Designing a minibinder against ribosomal protein uL23

An isoleucine near the C terminus of bacterial large ribosomal subunit protein uL23 formed a nonpolar patch with a methionine and a phenylalanine from another helix. A short strand, several loops and two N-terminal aspartates made up much of the remaining site, against which an 89-residue minibinder was modelled. All structures and binding effects described here were computed, and none was measured.

Target sequence: MDLDQVIIKPVITEKSTLIRDKQNKYVFIVDKKADKISIYKAIKNMFNVSPLKINVINVGGKLKRVRYKYGFTSSFKKAVITLKKGDKIAIFEGV

Starting binder sequence: GPEEMLRALFRATADLPPDELAYVLRLAGIPAPRSVSAAEFRRAVEERFERIMREARGPLDMARRLAELTFLLYRGAPRARLERARREQ

The predicted pose of the binder on its target:
Amino acid sequence: MDLDQVIIKPVITEKSTLIRDKQNKYVFIVDKKADKISIYKAIKNMFNVSPLKINVINVGGKLKRVRYKYGFTSSFKKAVITLKKGDKIAIFEGV
Amino acid sequence: GPEEMLRALFRATADLPPDELAYVLRLAGIPAPRSVSAAEFRRAVEERFERIMREARGPLDMARRLAELTFLLYRGAPRARLERARREQ
């Protein structure tokens, strides 16, 4: 897996903004096949920072009812990246 | 603010030639010809930022849309460099 395919998009919510401001933690959606090592390398390569900690959360699809039908929502993988004090990811500085 | 996001982006893309700048725009979903000058690149990005700020449905929506666009543009630079390296092999 190429490193530029590991990180899919940033997660921007009220909760993710709060933990970024208070705990220097950054949340991304990542490829379902990504592991901690590949996520670490992708963050370091893309943003030139070395994460202190990476937590991975697998979010499974949920059974959902729409107009007398059932279906699953998409599953995805989240990564919570903890950076050391002084390190920042620039794309979030506009928030 | 948005000015800091733009400054970081333009710094990260400062070394790209016109065809790679155009490629970065297209990867981010901004229509572009085969090449663009640095000035054209900045104008295209600033216009899209301005549109997002004008059309967003609140501060969180604006923040999310600006961050997502900036991430795609930021990721585009290393992809352009990788594409150039492949062509040179």

The starting binder lay against the site mainly through helix 4. Its L60, R64 and A67 met target I12, while T70, F71 and Y74 gathered around the isoleucine, target I91. Farther along, binder R79 and R86 formed salt bridges with target D4 and D2, respectively. The binder's N terminus lay beside the target's C-terminal tail. Each round altered the working design, meaning the best design found up to that point.

Round 1 combined A63L and E68R in helix 4, and the pair was predicted to weaken binding. Alanine 63 had rested on target V95, whereas the longer leucine met target I12, which binder L60 no longer touched. Arginine 68 gave up the glutamate's packing on target P10 and only grazed target K9. Crowding near I12 or repulsion from the lysine could have contributed. Neither substitution was kept.

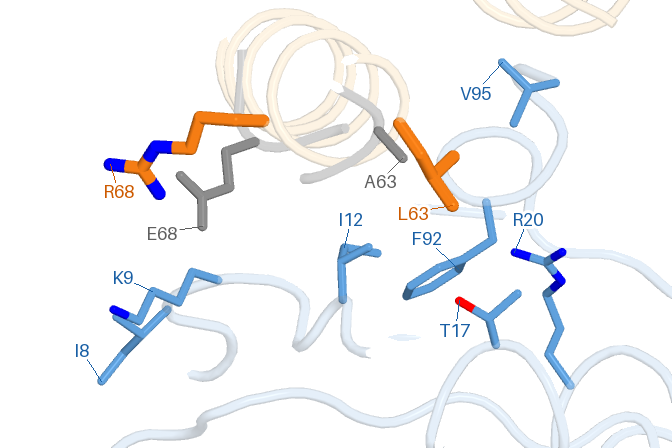
A63L and E68R near target K9, I12 and V95, with old side chains in gray, new ones in orange and target residues in blue. Each close-up shows one of several predicted models, with close polar atoms joined by dashes; the text counts only contacts that most of the models share.

In round 2, F71I reduced predicted binding. The phenylalanine had reached from helix 4 across target I7 through P10 and on to M46, F47 and I91. Isoleucine found target F28 but lost I8, M46 and F47, and the binder shifted on the site. A shorter, branched side chain apparently could not span the surface covered by the ring, and F71 stayed.

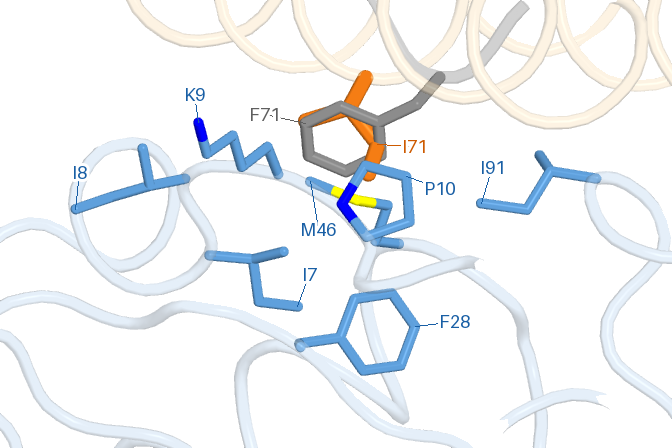
F71I among target I7, I8, K9, P10, F28, M46 and I91.

Round 3 reversed a charge in helix 4 with R64E, and predicted binding was essentially unchanged. Both side chains lay against target I12, suggesting that their nonpolar stems mattered more than their charged tips. Binder E68 lost contact with target P10 at no evident cost. The working design retained R64.

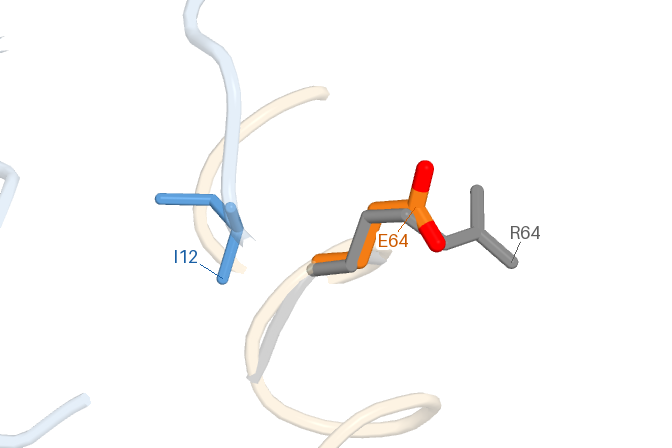
R64E beside target I12.

Round 4 introduced Y74P, which was predicted to weaken binding greatly. The tyrosine had covered target F47 and I91, but the proline variant could not be placed reliably on the target. Proline removes both the aromatic ring and a backbone hydrogen bond donor, so lost packing and distortion of helix 4 were both plausible causes. The substitution was discarded.

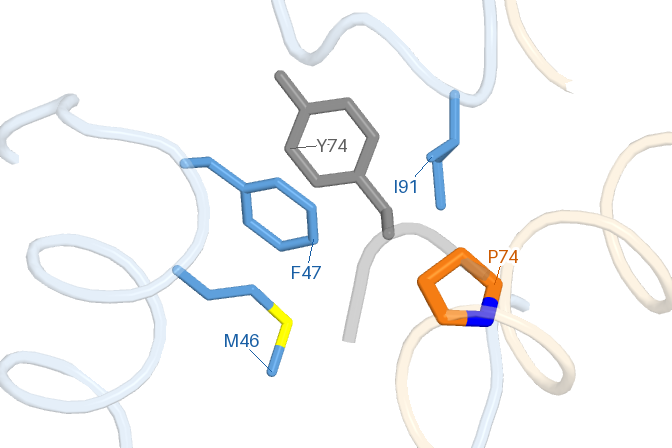
Y74P with target M46, F47 and I91.

With E4D and E68K in round 5, the binder was predicted to bind more weakly. Position 4, in helix 1, only brushed target E93 before and after. Lysine 68 lost the packing on target P10 and found no lasting partner, although binder Y74 gained target A90. A positive charge near target K9 may have been unfavorable, but its effect could not be separated from that of E4D. Both were dropped.

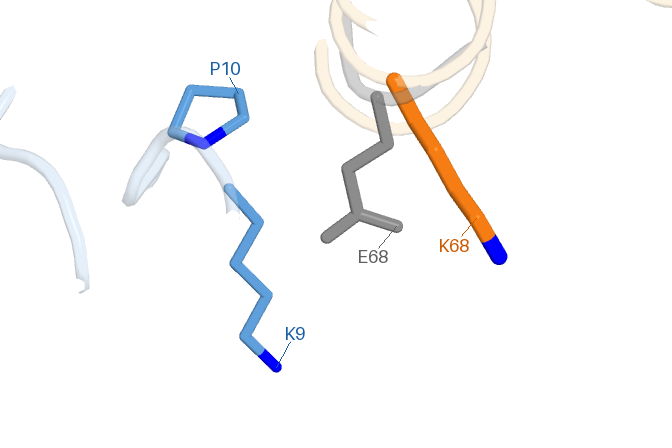
E68K near target K9 and P10.

Round 6 paired L60V with A67S in helix 4, and predicted binding improved. Valine 60 kept target T13 and exchanged I12 for E14, while serine 67 kept target I12 and added F92. Elsewhere, binder M5 moved from target G94 to V95, binder A8 met target A90, and binder Y74 formed a hydrogen bond to the backbone of target M46. These scattered changes suggested a small resettling of the interface that could not be assigned to either substitution. Both entered the working design.

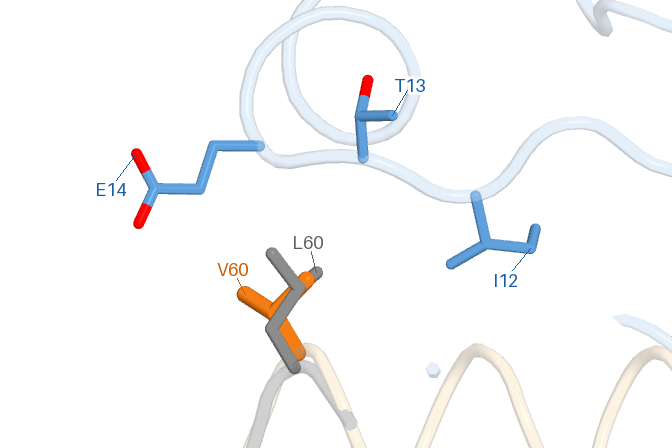
L60V beside target I12, T13 and E14.

In round 7, V60L and T70S together were predicted to strengthen binding. The restored leucine regained target I12 while holding T13 and E14. Threonine 70 had leaned on target I91, and the smaller serine instead made a hydrogen bond to that residue's backbone. Either the fuller packing or the new polar contact might have supplied the gain. Both were carried forward, leaving the working design different from the start at S67 and S70.

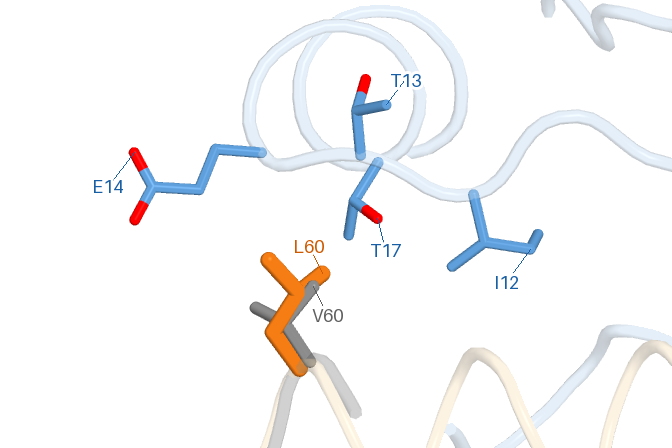
V60L with target I12, T13, E14 and T17.

Round 8 tested Y74K and R79S in helix 4, and predicted binding was sharply reduced. Lysine 74 preserved the tyrosine's contacts with target M46, F47 and I91. Serine 79, however, scarcely reached target D4, where arginine had provided packing, a salt bridge and a hydrogen bond to the backbone. The bond from binder S70 to target I91 also disappeared. Losing the grip on D4 was a likely cause, though the missing ring may also have mattered. The pair was rejected.

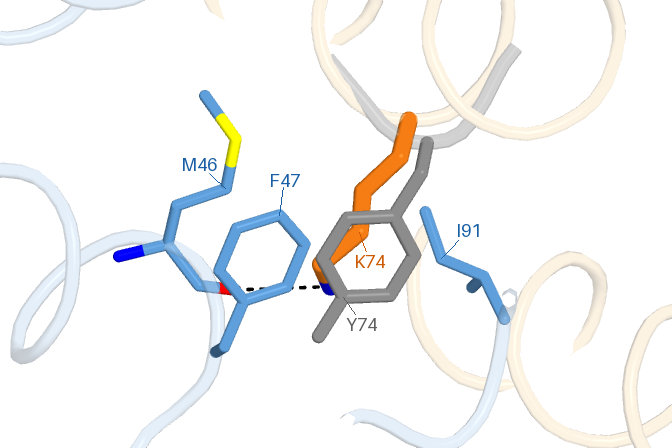
Y74K against target M46, F47 and I91.

The round 9 variant, carrying A63V and S70A, was predicted to bind more weakly. Valine 63 still touched target V95, but alanine 70, lacking a hydroxyl, lost the hydrogen bond to target I91. Binder M5 and L60 lost target I91 and I12, respectively, and the bond from binder Y74 to target M46 was gone. The missing hydroxyl or the added bulk at 63 could have been responsible, and neither change was retained.

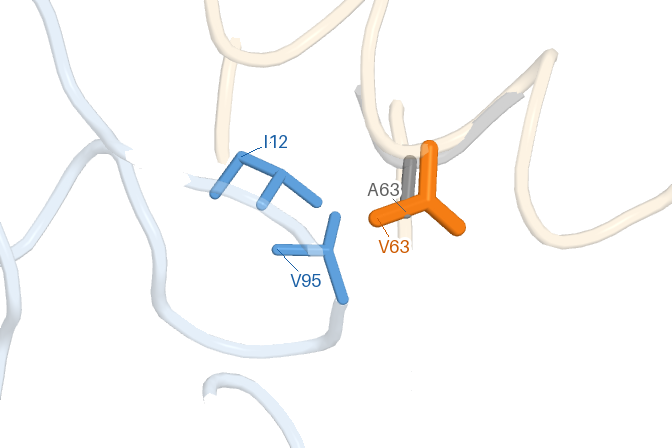
A63V near target I12 and V95.

Round 10 placed M5Q in helix 1 and reduced predicted binding. Methionine had contacted target I91 and V95. Glutamine kept only I91 and made a hydrogen bond to its backbone, while binder S70 and Y74 lost their bonds to the target backbone. The amide may have competed with S70, illustrating that a new hydrogen bond need not bring a net gain. M5 remained.

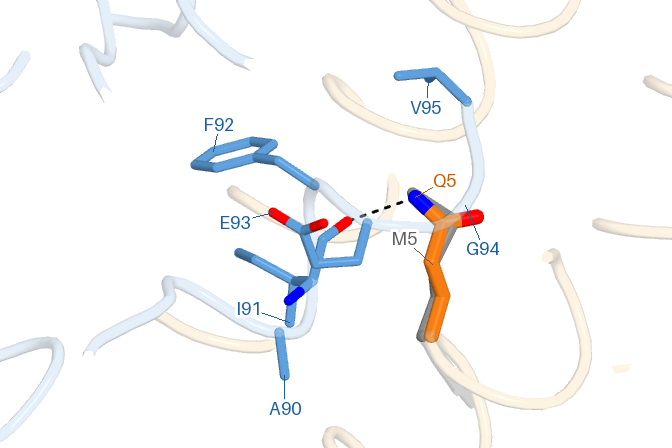
M5Q alongside target A90 through V95.

A8P, also in helix 1, was predicted to weaken binding in round 11. Proline touched target A90 just as alanine had, but binder S67 and F71 both lost target F92, and the hydrogen bond to target I91 passed from binder S70 to S67. Proline may have strained helix 1 and disturbed the neighboring contacts. The alanine was kept.

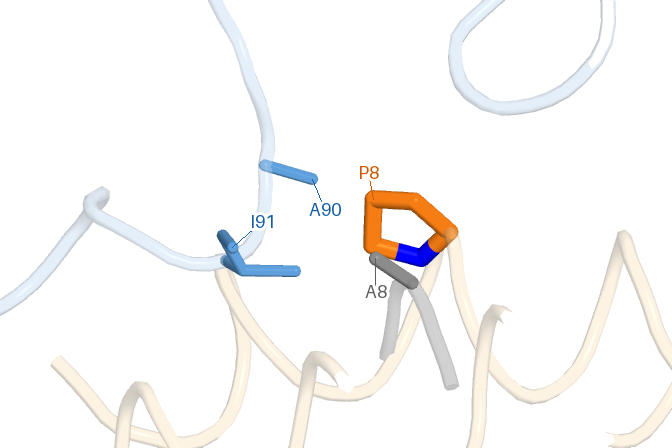
A8P next to target A90 and I91.

Round 12 made the single substitution Y74R, and predicted binding was reduced. Arginine maintained the hydrogen bond to the backbone of target M46 but lost the packing on M46, F47 and I91. Binder M5 and A8 also lost target V95 and A90, respectively. The hydrogen bond alone seemed unable to replace a ring lying over this nonpolar patch, and Y74 stayed.

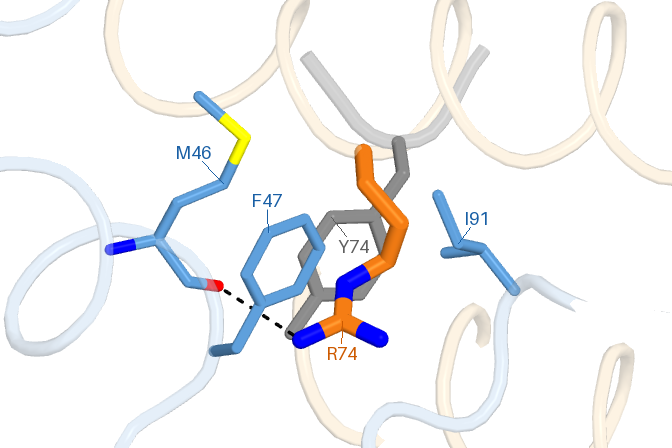
Y74R beside target M46, F47 and I91.

In round 13, E68V with R79N was predicted to weaken binding severely. The original residues had engaged target P10 and D4, respectively, and the variant gave no dependable bound arrangement from which to read new contacts. Asparagine cannot form arginine's salt bridge, and valine is a relatively poor helix former, so either could have contributed. Both were set aside.

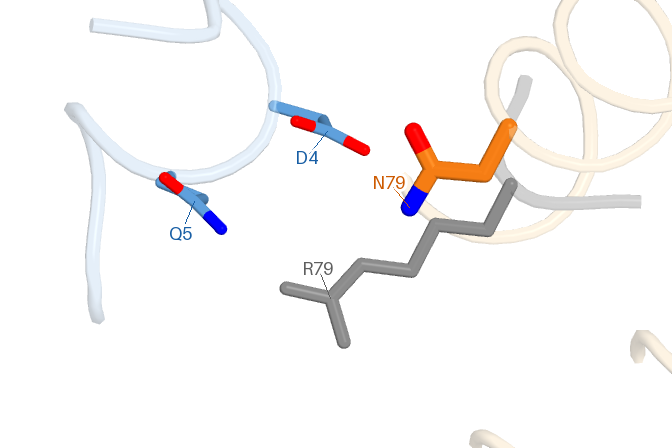
R79N near target D4 and Q5.

Round 14 brought together E4D and R64F, and predicted binding fell steeply. Aspartate 4 lost the glutamate's glancing contacts with target A90, E93 and G94. Phenylalanine 64 stayed on target I12, but binder L60 lost its hold there. These modest changes did not explain so large an effect, and the working design stood.

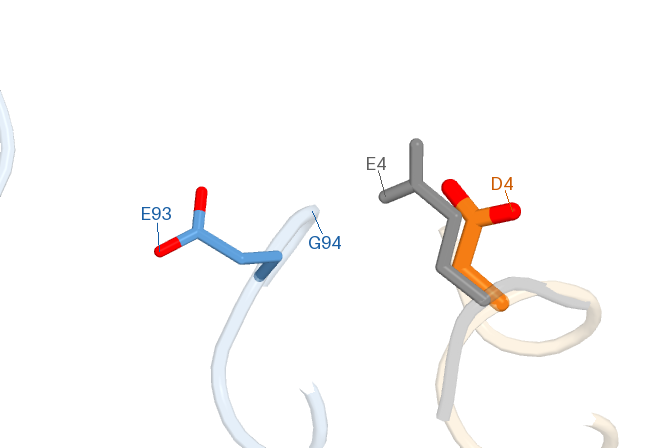
E4D near target E93 and G94.

With E68I alone in round 15, the binder was predicted to bind much more weakly. Isoleucine lay on target P10 as glutamate had, so the contacts offered no explanation. Like valine, isoleucine branches close to the backbone, which may have suited this part of helix 4 poorly. E68 was retained.

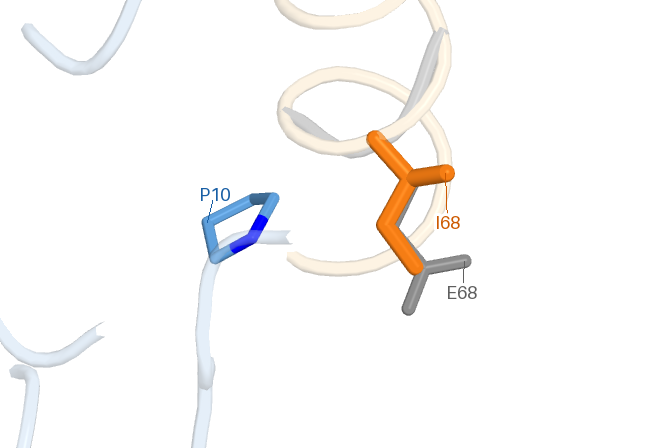
E68I against target P10.

Round 16 introduced P78L in helix 4, which was predicted to strengthen binding greatly. Proline had made no persistent contact, whereas leucine reached target L3, D4 and M46. Binder G1 regained a backbone hydrogen bond with target E93, and binder M5 moved from target V95 to E93 and G94, although binder A8 and L60 lost target A90 and I12. Leucine probably filled unused space between the nonpolar patch and the target's N terminus, and removing proline may also have steadied the helix. L78 joined the working design.

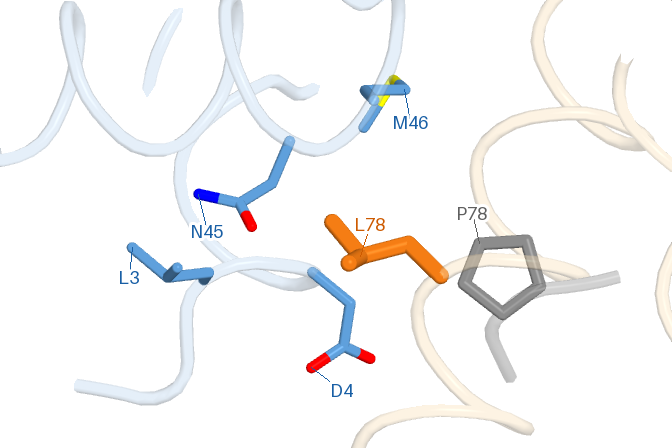
P78L with target L3, D4, N45 and M46.

Round 17 combined E68Y and L82M in helix 4 and left predicted binding about the same. Position 68 traded target P10 for K9, and position 82 traded target D4 for D2. Binder L60 regained target I12 and binder L78 added target N45, but the bond from binder G1 to target E93 was lost. Gains and losses may have balanced, and a negative charge at 68 was apparently dispensable in this combination. The pair was not adopted.

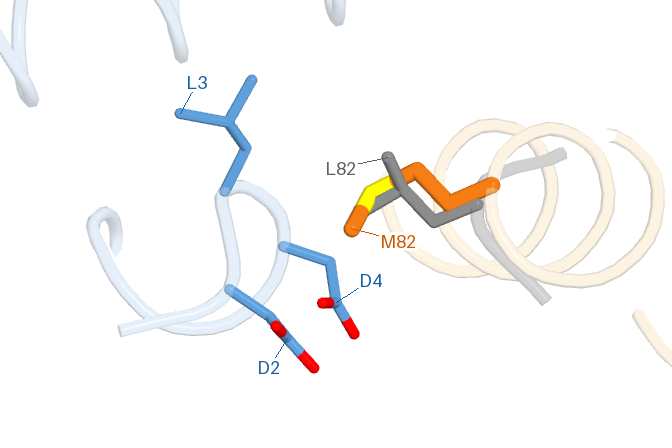
L82M near target D2, L3 and D4.

In round 18, Y74P was applied to the updated working design, and predicted binding was reduced. Proline touched target M46 and F47 but not I91, and the hydrogen bonds from binder S67 to target I91 and from binder G1 to target E93 were lost. Unlike in round 4, the binder still had a defined position, perhaps supported by L78, although the two backgrounds also differed at 67 and 70. The tyrosine was kept.

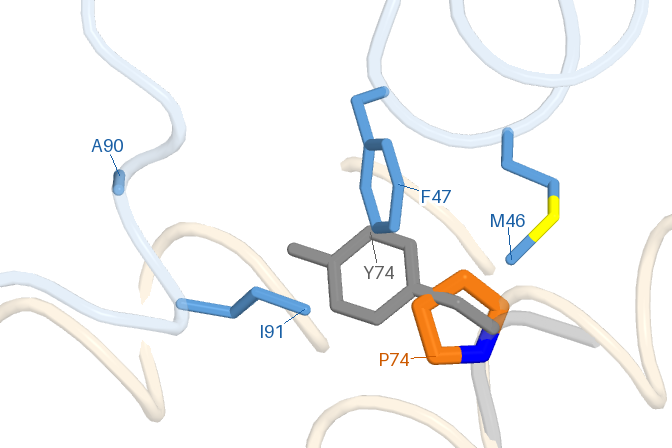
Y74P among target M46, F47, A90 and I91.

The best design overall was the one from round 16. It differed from the start by A67S, T70S and P78L, had a confidently modelled interface, and was predicted to bind far more tightly.

Final binder sequence: GPEEMLRALFRATADLPPDELAYVLRLAGIPAPRSVSAAEFRRAVEERFERIMREARGPLDMARRLSELSFLLYRGALRARLERARREQ

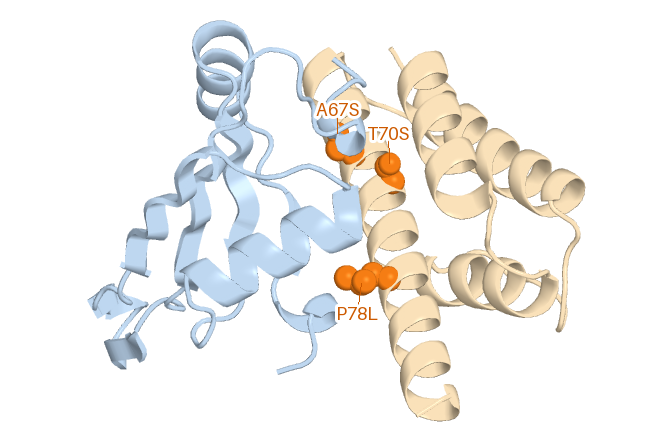
The whole final complex, with the target in pale blue, the binder in pale orange and side chains that differ from the start as orange spheres.

Taken together, the predictions favored a helix presenting large nonpolar side chains to the center of the site: aromatic F71 across target I7 through P10, aromatic Y74 over target M46, F47 and I91, and L78 against target L3, D4 and M46. Small hydroxyl residues at binder 67 and 70 suited the backbone of target I91, with S67 supplying the hydrogen bond in the final model, though neither was tested alone. At the edges, the favored design held target D4 and D2 with positively charged R79 and R86, covered target I12 and T13 with R64 and L60, and met the target's tail with nonpolar M5 and small A63.

The predictions disfavored proline at binder positions 8, 74 and 78, isoleucine at 68 or 71, arginine at 74 and glutamine at 5. On the less certain evidence of paired substitutions, they also argued against a positive charge at 68, extra bulk at 63, aspartate at 4, phenylalanine at 64, and giving up the salt bridge between binder R79 and target D4.